The site on this DUF3019 domain-containing protein posed a mixed chemical problem. Its strands and loops presented hydrophobic side chains, charged groups and exposed backbone close together, so a binder had to cover the greasy surface without leaving polar atoms buried and unpaired.

Target sequence: MYFRRWCYLLLAYPGTLLAEAPQEVTALSAIPNTCVALREGRHCYTEVVLSWQQPTIGNYCLRDATSKYIMQCWLKQQHGVFNYAFDSEQSLSFELFDSNTAKVIATTEVKLQWVYQNRQKKRRWRLF

Starting nanobody, 123 residues: EVQLLESGGGEVQPGGSLRLSCAASGFPSTFDVESWYRQAPGKQREWVSTIWNSDEPYYAESVKGRFTISRDNAKNTLYLQMSSLRAEDTAVYYCAKQVGNPGSENFIFKIYWGQGTLVTVKP

Modelled complex:
Amino acid sequence: MYFRRWCYLLLAYPGTLLAEAPQEVTALSAIPNTCVALREGRHCYTEVVLSWQQPTIGNYCLRDATSKYIMQCWLKQQHGVFNYAFDSEQSLSFELFDSNTAKVIATTEVKLQWVYQNRQKKRRWRLF
Amino acid sequence: EVQLLESGGGEVQPGGSLRLSCAASGFPSTFDVESWYRQAPGKQREWVSTIWNSDEPYYAESVKGRFTISRDNAKNTLYLQMSSLRAEDTAVYYCAKQVGNPGSENFIFKIYWGQGTLVTVKP
Repeated sequence: MYFRRWCYLLLAYPGTLLAEAPQEVTALSAIPNTCVALREGRHCYTEVVLSWQQPTIGNYCLRDATSKYIMQCWLKQQHGVFNYAFDSEQSLSFELFDSNTAKVIATTEVKLQWVYQNRQKKRRWRLF
Repeated sequence: EVQLLESGGGEVQPGGSLRLSCAASGFPSTFDVESWYRQAPGKQREWVSTIWNSDEPYYAESVKGRFTISRDNAKNTLYLQMSSLRAEDTAVYYCAKQVGNPGSENFIFKIYWGQGTLVTVKP
């Protein structure tokens, strides 16, 4: 009884099961996480897919991290997707929060980048 | 029905102060978030300040340290105390309320807007 379970557990425990911990499912992600505009100071436009996942069923909301504008909430859910029409002249951050406690669970950022930066000293851009 | 009514706008000198009020009526007592926005002539409406459900305040960088958001729940009134006013603060100021209904599986927040109150900072 004791040795049979122990030997079976050894055979059933490949070293790649530690990948469960290091292969973390992102609690909140943005795809793409970068919007590239031609010139600094211009609005950048892109469609961003905001996705979230939690290990437990709960009540979760997605908001703009700066203005606290609520985009959507999910009741008794464990994952969700929101399509965000990014239109900004600056990077934006987003928060997933627990709707019962208002506690922030995760954040993500959509970064704004430019092809032509205000530092016009370089003759060639290597940002691509 | 539901209404948001701003008041307290007017003309002031640079460096002056004003307090805006927004009286709310007809709203259900649910999870909500209250905000101030402003719109200068020829510009898009921009976010100014938000008071979160826990009374935690948030501010745009352009007004941080000069404006204070608060509310009186007994009066159903939102306030914006504006000080050290500048010419660039000249705008129509709107209050806004996001109201959620947690009774659905995916609850949608509905945003309500006031009619606006004009603030003019004389050059």

Numbering runs sequentially along each chain, not by an antibody scheme. All structures and effects on binding were a prediction model's best guesses, and none was measured.

Initially, the nanobody's CDR3 lay along the target from Y69 to Q77, while CDR2 met target R63, S67, K68, I70 and F97. Each mutant was built from, and compared with, the best design so far, called the template.

## E105R

With E105R in CDR3, predicted binding to the target rose. The glutamate had hydrogen-bonded to target Q77 and paired its backbone with that of target L75. Arginine kept only the backbone bond, so no new contact explained the gain, and shedding the acid may have been what helped. This mutant became the template.

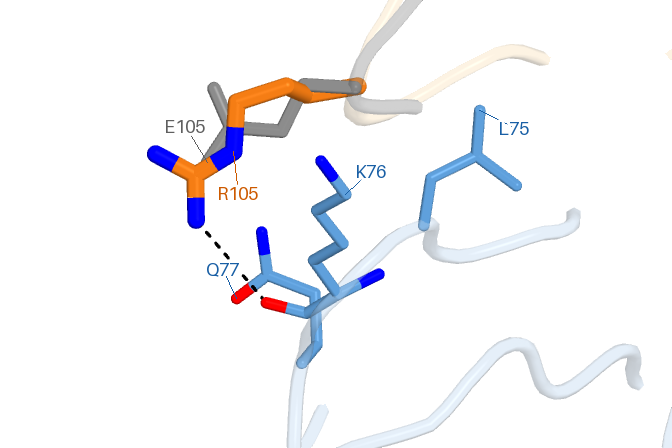
E105R, with the old side chain gray, the new one orange and target L75, K76 and Q77 blue. Each close-up shows one of several predicted models, with close polar atoms joined by dashes; only those that persist from model to model count as bonds in the text.

## Q98Y

The Q98Y change in CDR3 severely compromised predicted affinity. Glutamine had rested against target Y69 and hydrogen-bonded to the backbone of target I70, whereas the mutant could not be placed reliably. A bulky ring probably could not reproduce the amide's close approach to the main chain.

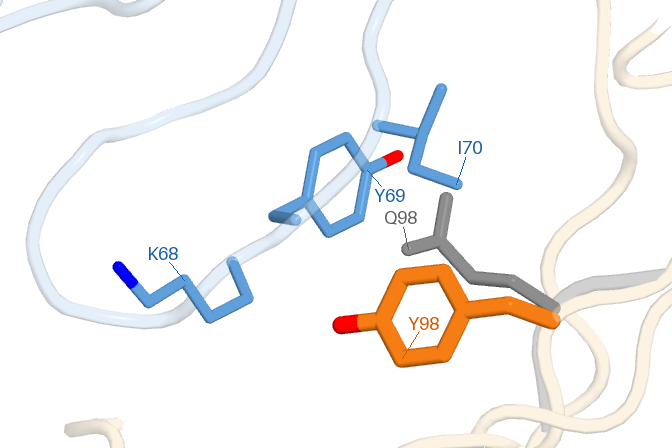
Q98Y laid onto the template's pose, beside target K68, Y69 and I70.

## W52F and Y58F

Modeling suggested that, with W52F and Y58F in CDR2, the binder lost much of its affinity. The tryptophan had touched target R63, K68, I70 and F97, and the tyrosine had leaned on target K68. No dependable pose emerged, and the smaller ring at 52 could not be separated from the missing hydroxyl at 58.

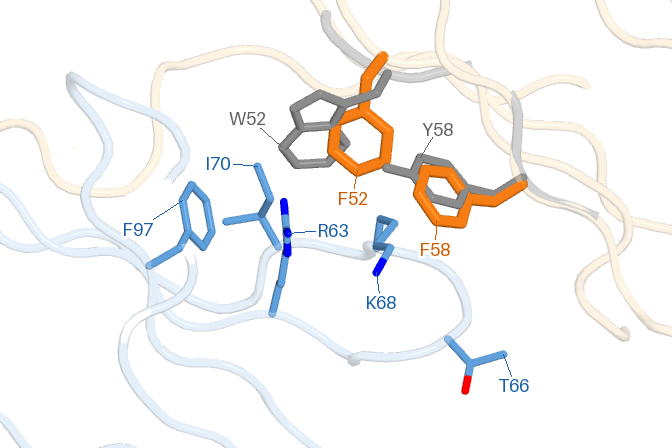
W52F and Y58F laid onto the template's pose, with target R63, T66, K68, I70 and F97.

## W52F

The sequence containing W52F alone was predicted to bind far more loosely. It too lacked a reliable pose, so this change sufficed to unsettle the interface. In this template, the broad indole seemed necessary to span target R63, K68, I70 and F97.

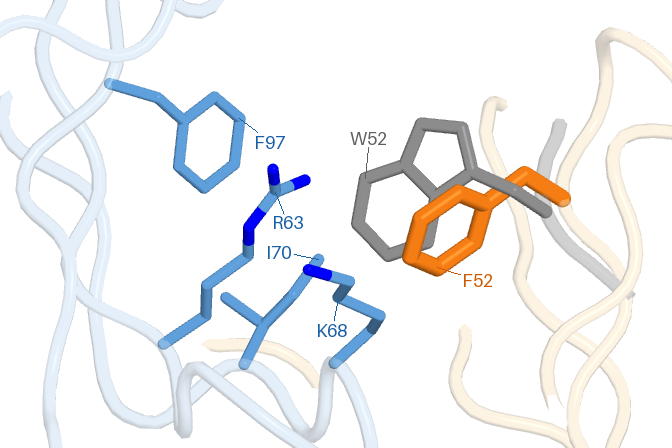
W52F laid onto the template's pose, among target R63, K68, I70 and F97.

## F109W and I111L

With F109W and I111L in CDR3, modeled binding dropped. Binder F109 had covered target I70 and C73, and binder I111 had sat against target Y69. The mutant's placement was uncertain. A larger ring might have crowded that hydrophobic patch, but the pair did not show which change was responsible.

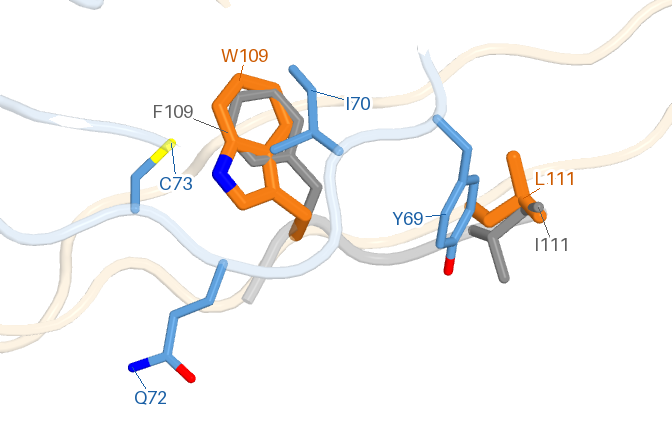
F109W and I111L near target Y69, I70, Q72 and C73.

## R105G

The R105G change left predicted affinity about the same, and the template stood. Although the pose shifted, glycine preserved the backbone bond to target L75. That bond needs no side chain, which suggested that arginine's positive charge had contributed little.

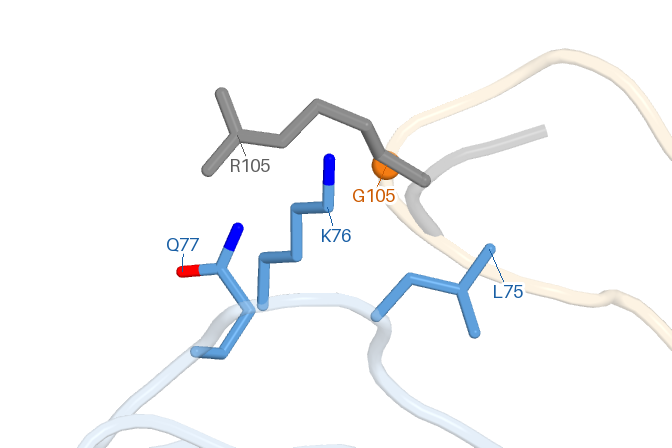
R105G beside target L75, K76 and Q77.

## Y58Q

Modeling suggested that, upon Y58Q, the binder roughly retained its affinity. Glutamine traded the ring's contact with target K68 for hydrogen bonds to target R63 and the backbone of target A102.

Elsewhere, binder V33 replaced F31 against target I70, binder Y37 replaced T50 in bonding to the target's S67 backbone, and binder W47 exchanged target T66 for K68. Gains and losses apparently cancelled, and the change was not kept.

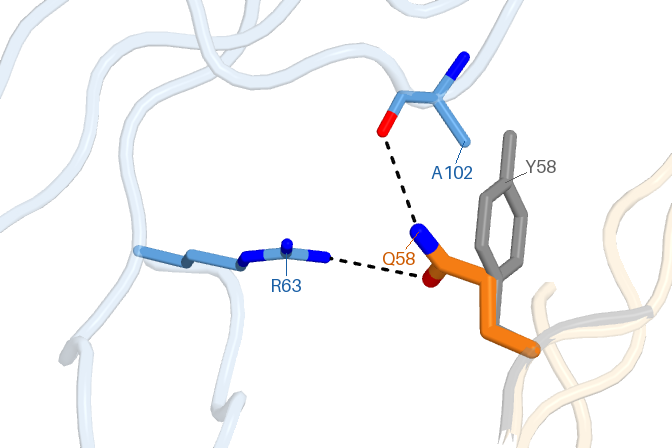
Y58Q with target R63 and A102, the old binder laid onto the new pose.

## R105D

The sequence containing R105D was expected to bind more loosely. Arginine had made the backbone bond to target L75, but aspartate gave no trustworthy pose. Both acids had now fared worse than arginine while glycine had matched it, suggesting that negative charge was unwelcome here.

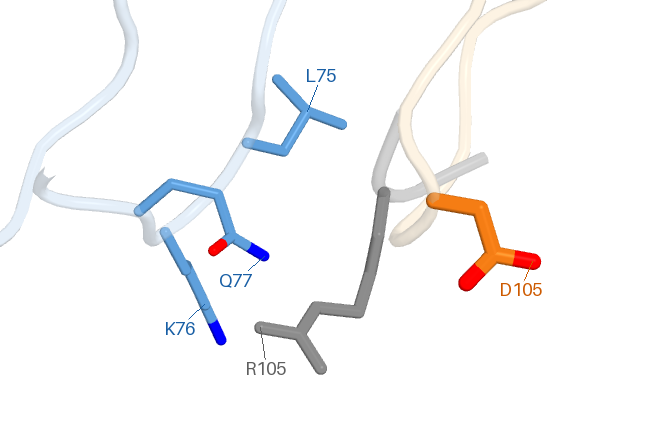
R105D alongside target L75, K76 and Q77.

## Y58E and I108N

With Y58E and I108N, computed binding rose sharply. Position 58 gave up its contact with target K68 for a salt bridge to target R63. In CDR3, isoleucine had packed against target Q72, whereas asparagine only grazed target M71 and Q72.

Binder V33 again took over target I70 from binder F31. In the framework, Y37 gained the target's S67 backbone and Y69, while W47 left target T66 and S67. Pairing a carboxylate with arginine was a plausible source of the gain, though neither change was made alone. Both entered the template.

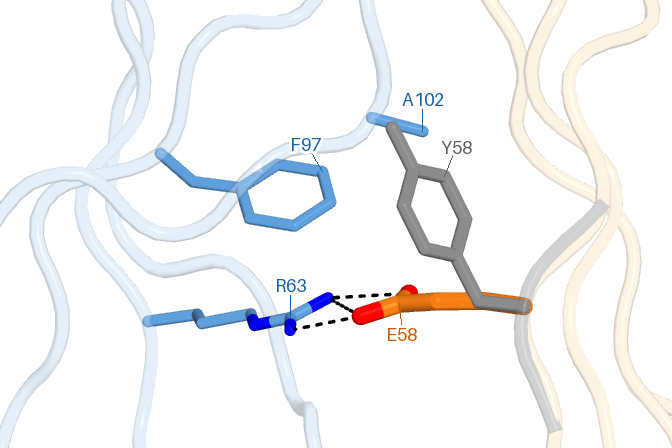
Y58E with target R63, F97 and A102, the old binder laid onto the new pose.

## E58F

The E58F change greatly weakened predicted affinity. The salt bridge to target R63 vanished, and phenylalanine found no lasting partner. As the pose shifted, binder Q98 gained contact with target Y69 but lost its bond to the target's K68 backbone, and binder N106 lost its bond to target Q77. This argued that the charge pair helped hold the wider interface in register.

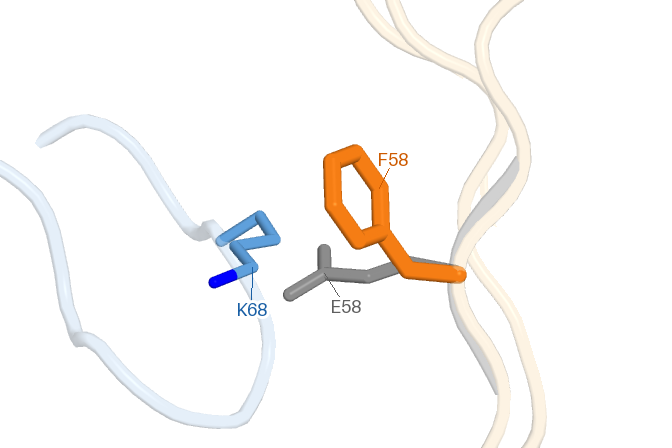
E58F with target K68, the old binder laid onto the new pose.

## E58D

Modeling suggested that, upon E58D, the binder lost affinity. Aspartate kept the charge but only brushed target R63. Being one methylene shorter, it probably could not reach far enough to form glutamate's salt bridge.

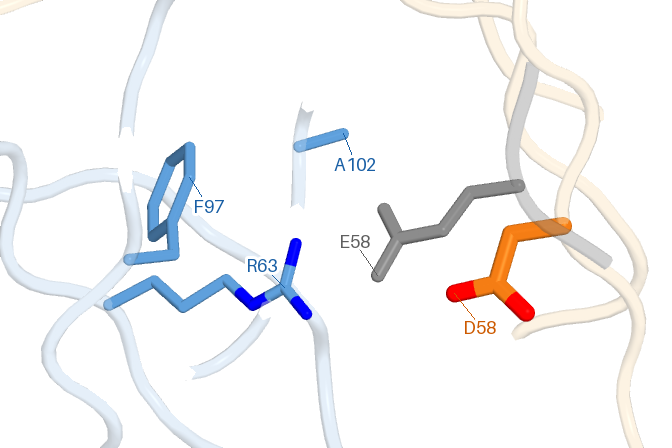
E58D near target R63, F97 and A102.

## R105P and N108R

The sequence containing R105P and N108R was predicted to bind about as tightly as the template. Proline kept the backbone bond to target L75 and added one from its backbone to target Q77. Since proline has no amide hydrogen, position 105 presumably worked through its carbonyl.

Where asparagine had hardly engaged, binder R108 hydrogen-bonded to target Q72 and lay against target Q72 and F82, but binder N106 lost its bond to target Q77. The added contacts brought no clear benefit, and neither change was kept.

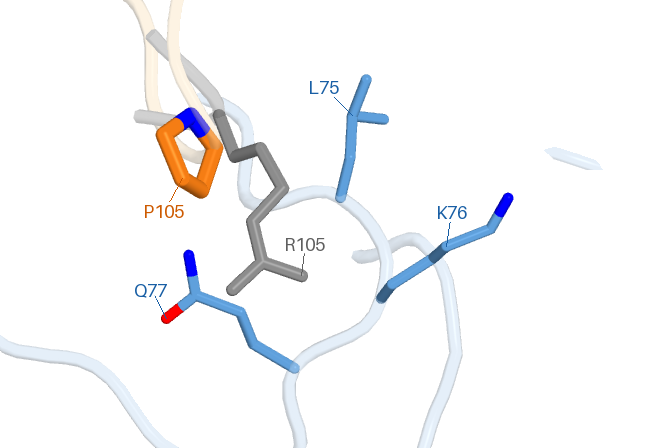
R105P beside target L75, K76 and Q77.

## F31T and I111F

With F31T in CDR1 and I111F in CDR3, modeled binding fell steeply. Binder F31 had only skimmed target C73 and S99, and threonine made no stable contact. The new ring at 111 still met target Y69, but binder Y37 no longer did. Crowding around that target tyrosine was one possible cause, although losing F31 could also have mattered.

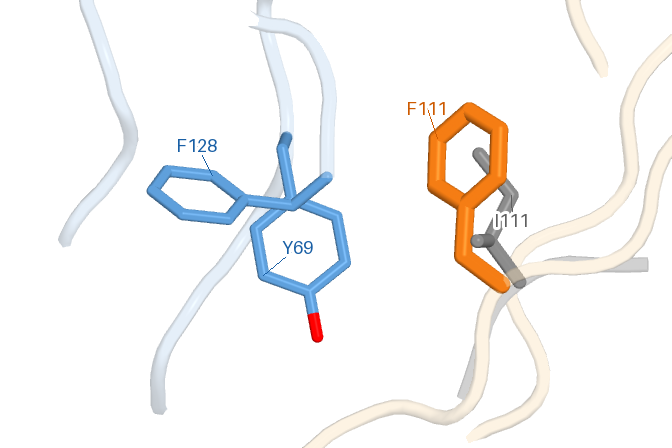
I111F with target Y69 and F128.

## I111L

The I111L change essentially spared predicted affinity, and the template kept isoleucine. Leucine, an aliphatic residue of the same size, likewise rested on target Y69. This cast suspicion on F109W in the earlier pair, although the template had changed since then.

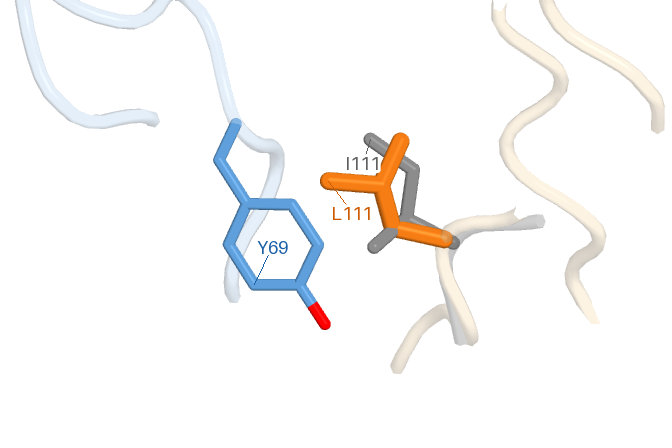
I111L against target Y69.

## Q98L and F107Y

Modeling suggested that, with Q98L and F107Y, the binder lost a great deal of affinity. Binder Q98 had bonded to the backbone of target K68 and I70, while binder F107 had paired backbones with target C73 and laid its ring on target C73 and L75. The mutant had no convincing pose. Leucine cannot make glutamine's side-chain hydrogen bonds, and tyrosine brings a hydroxyl to a greasy patch, so either could have contributed.

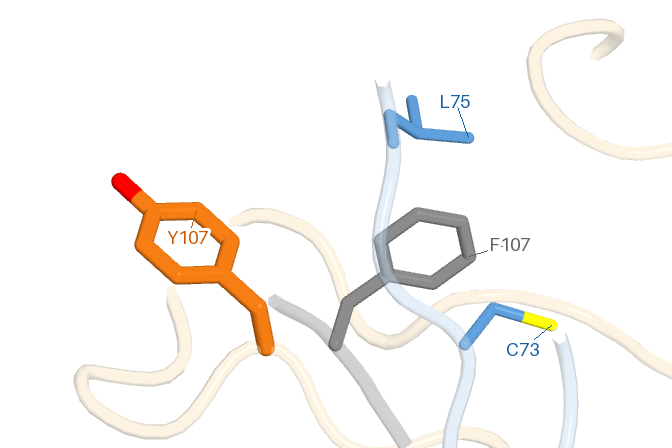
F107Y laid onto the template's pose, with target C73 and L75.

## W52F and E58F

The sequence containing W52F and E58F was computed to bind far more loosely. The nanobody adopted a different pose, with position 52 leaving the patch around target F97 for target Q72 and C73. Position 58 abandoned target R63 for target C73, W74 and L75. E58F alone had already been very costly, so the missing salt bridge was a likely factor.

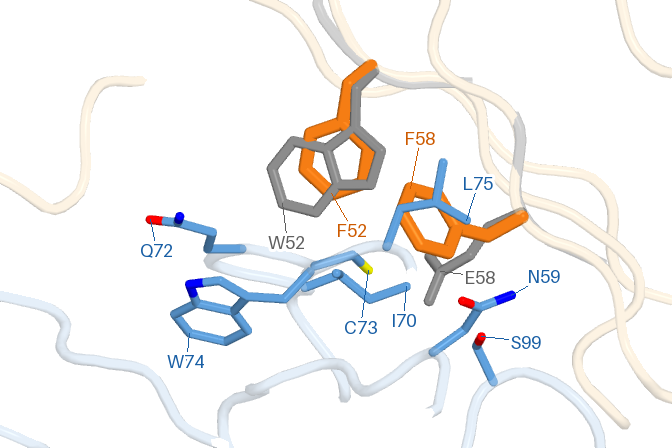
W52F and E58F with target N59, I70, Q72, C73, W74, L75 and S99, the old binder laid onto the new pose.

## W52F on the E58 template

With W52F alone, predicted binding rose, and the mutant became the template. Tryptophan had contacted target C61, I70, F97, S99 and A102, whereas phenylalanine kept just F97 and A102, so the contacts did not explain the gain.

The same change had been very damaging before Y58E and I108N. Perhaps, once binder E58 held target R63, the broad indole was dispensable and a smaller ring settled more easily.

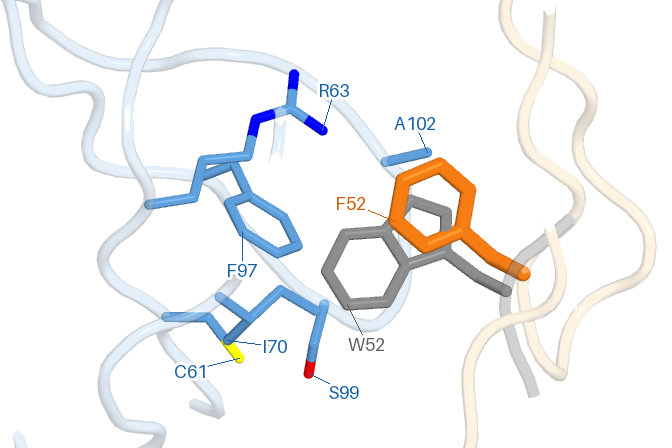
W52F among target C61, R63, I70, F97, S99 and A102.

## The resulting design

The best design carried W52F, Y58E, E105R and I108N. It had a confidently modeled interface and was predicted to bind far better than the starting nanobody.

Final sequence: EVQLLESGGGEVQPGGSLRLSCAASGFPSTFDVESWYRQAPGKQREWVSTIFNSDEPEYAESVKGRFTISRDNAKNTLYLQMSSLRAEDTAVYYCAKQVGNPGSRNFNFKIYWGQGTLVTVKP

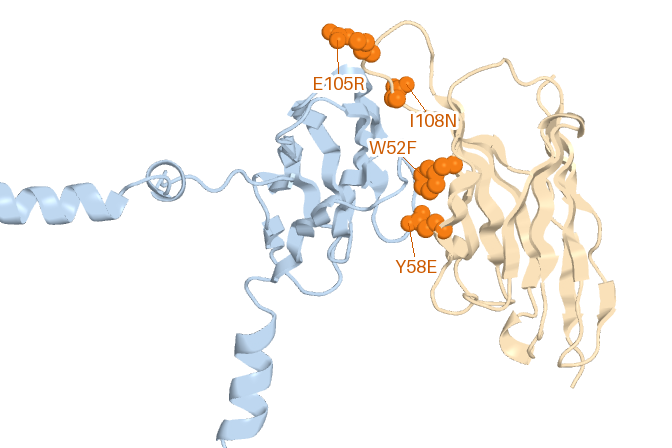
The whole final complex, with the target pale blue, the binder pale orange and side chains that differ from the start as orange spheres.

In CDR2, the predictions favored a glutamate at 58, long enough to pair with target R63, over aspartate or phenylalanine. With that salt bridge present they preferred phenylalanine at 52, against target F97 and A102, whereas the earlier template needed tryptophan.

In CDR3, they favored keeping glutamine at 98 to bond with the target backbone, and phenylalanines at 107 and 109 over target I70, C73 and L75, though those rings were changed only in double mutants. Either isoleucine or leucine at 111 suited target Y69, which framework Y37 and W113 also contacted. Binder position 105 supplied a backbone bond and tolerated very different side chains, and 108 appeared permissive. The things to avoid were an acid at 105, a bulky ring at 98 and any change that broke the salt bridge at 58.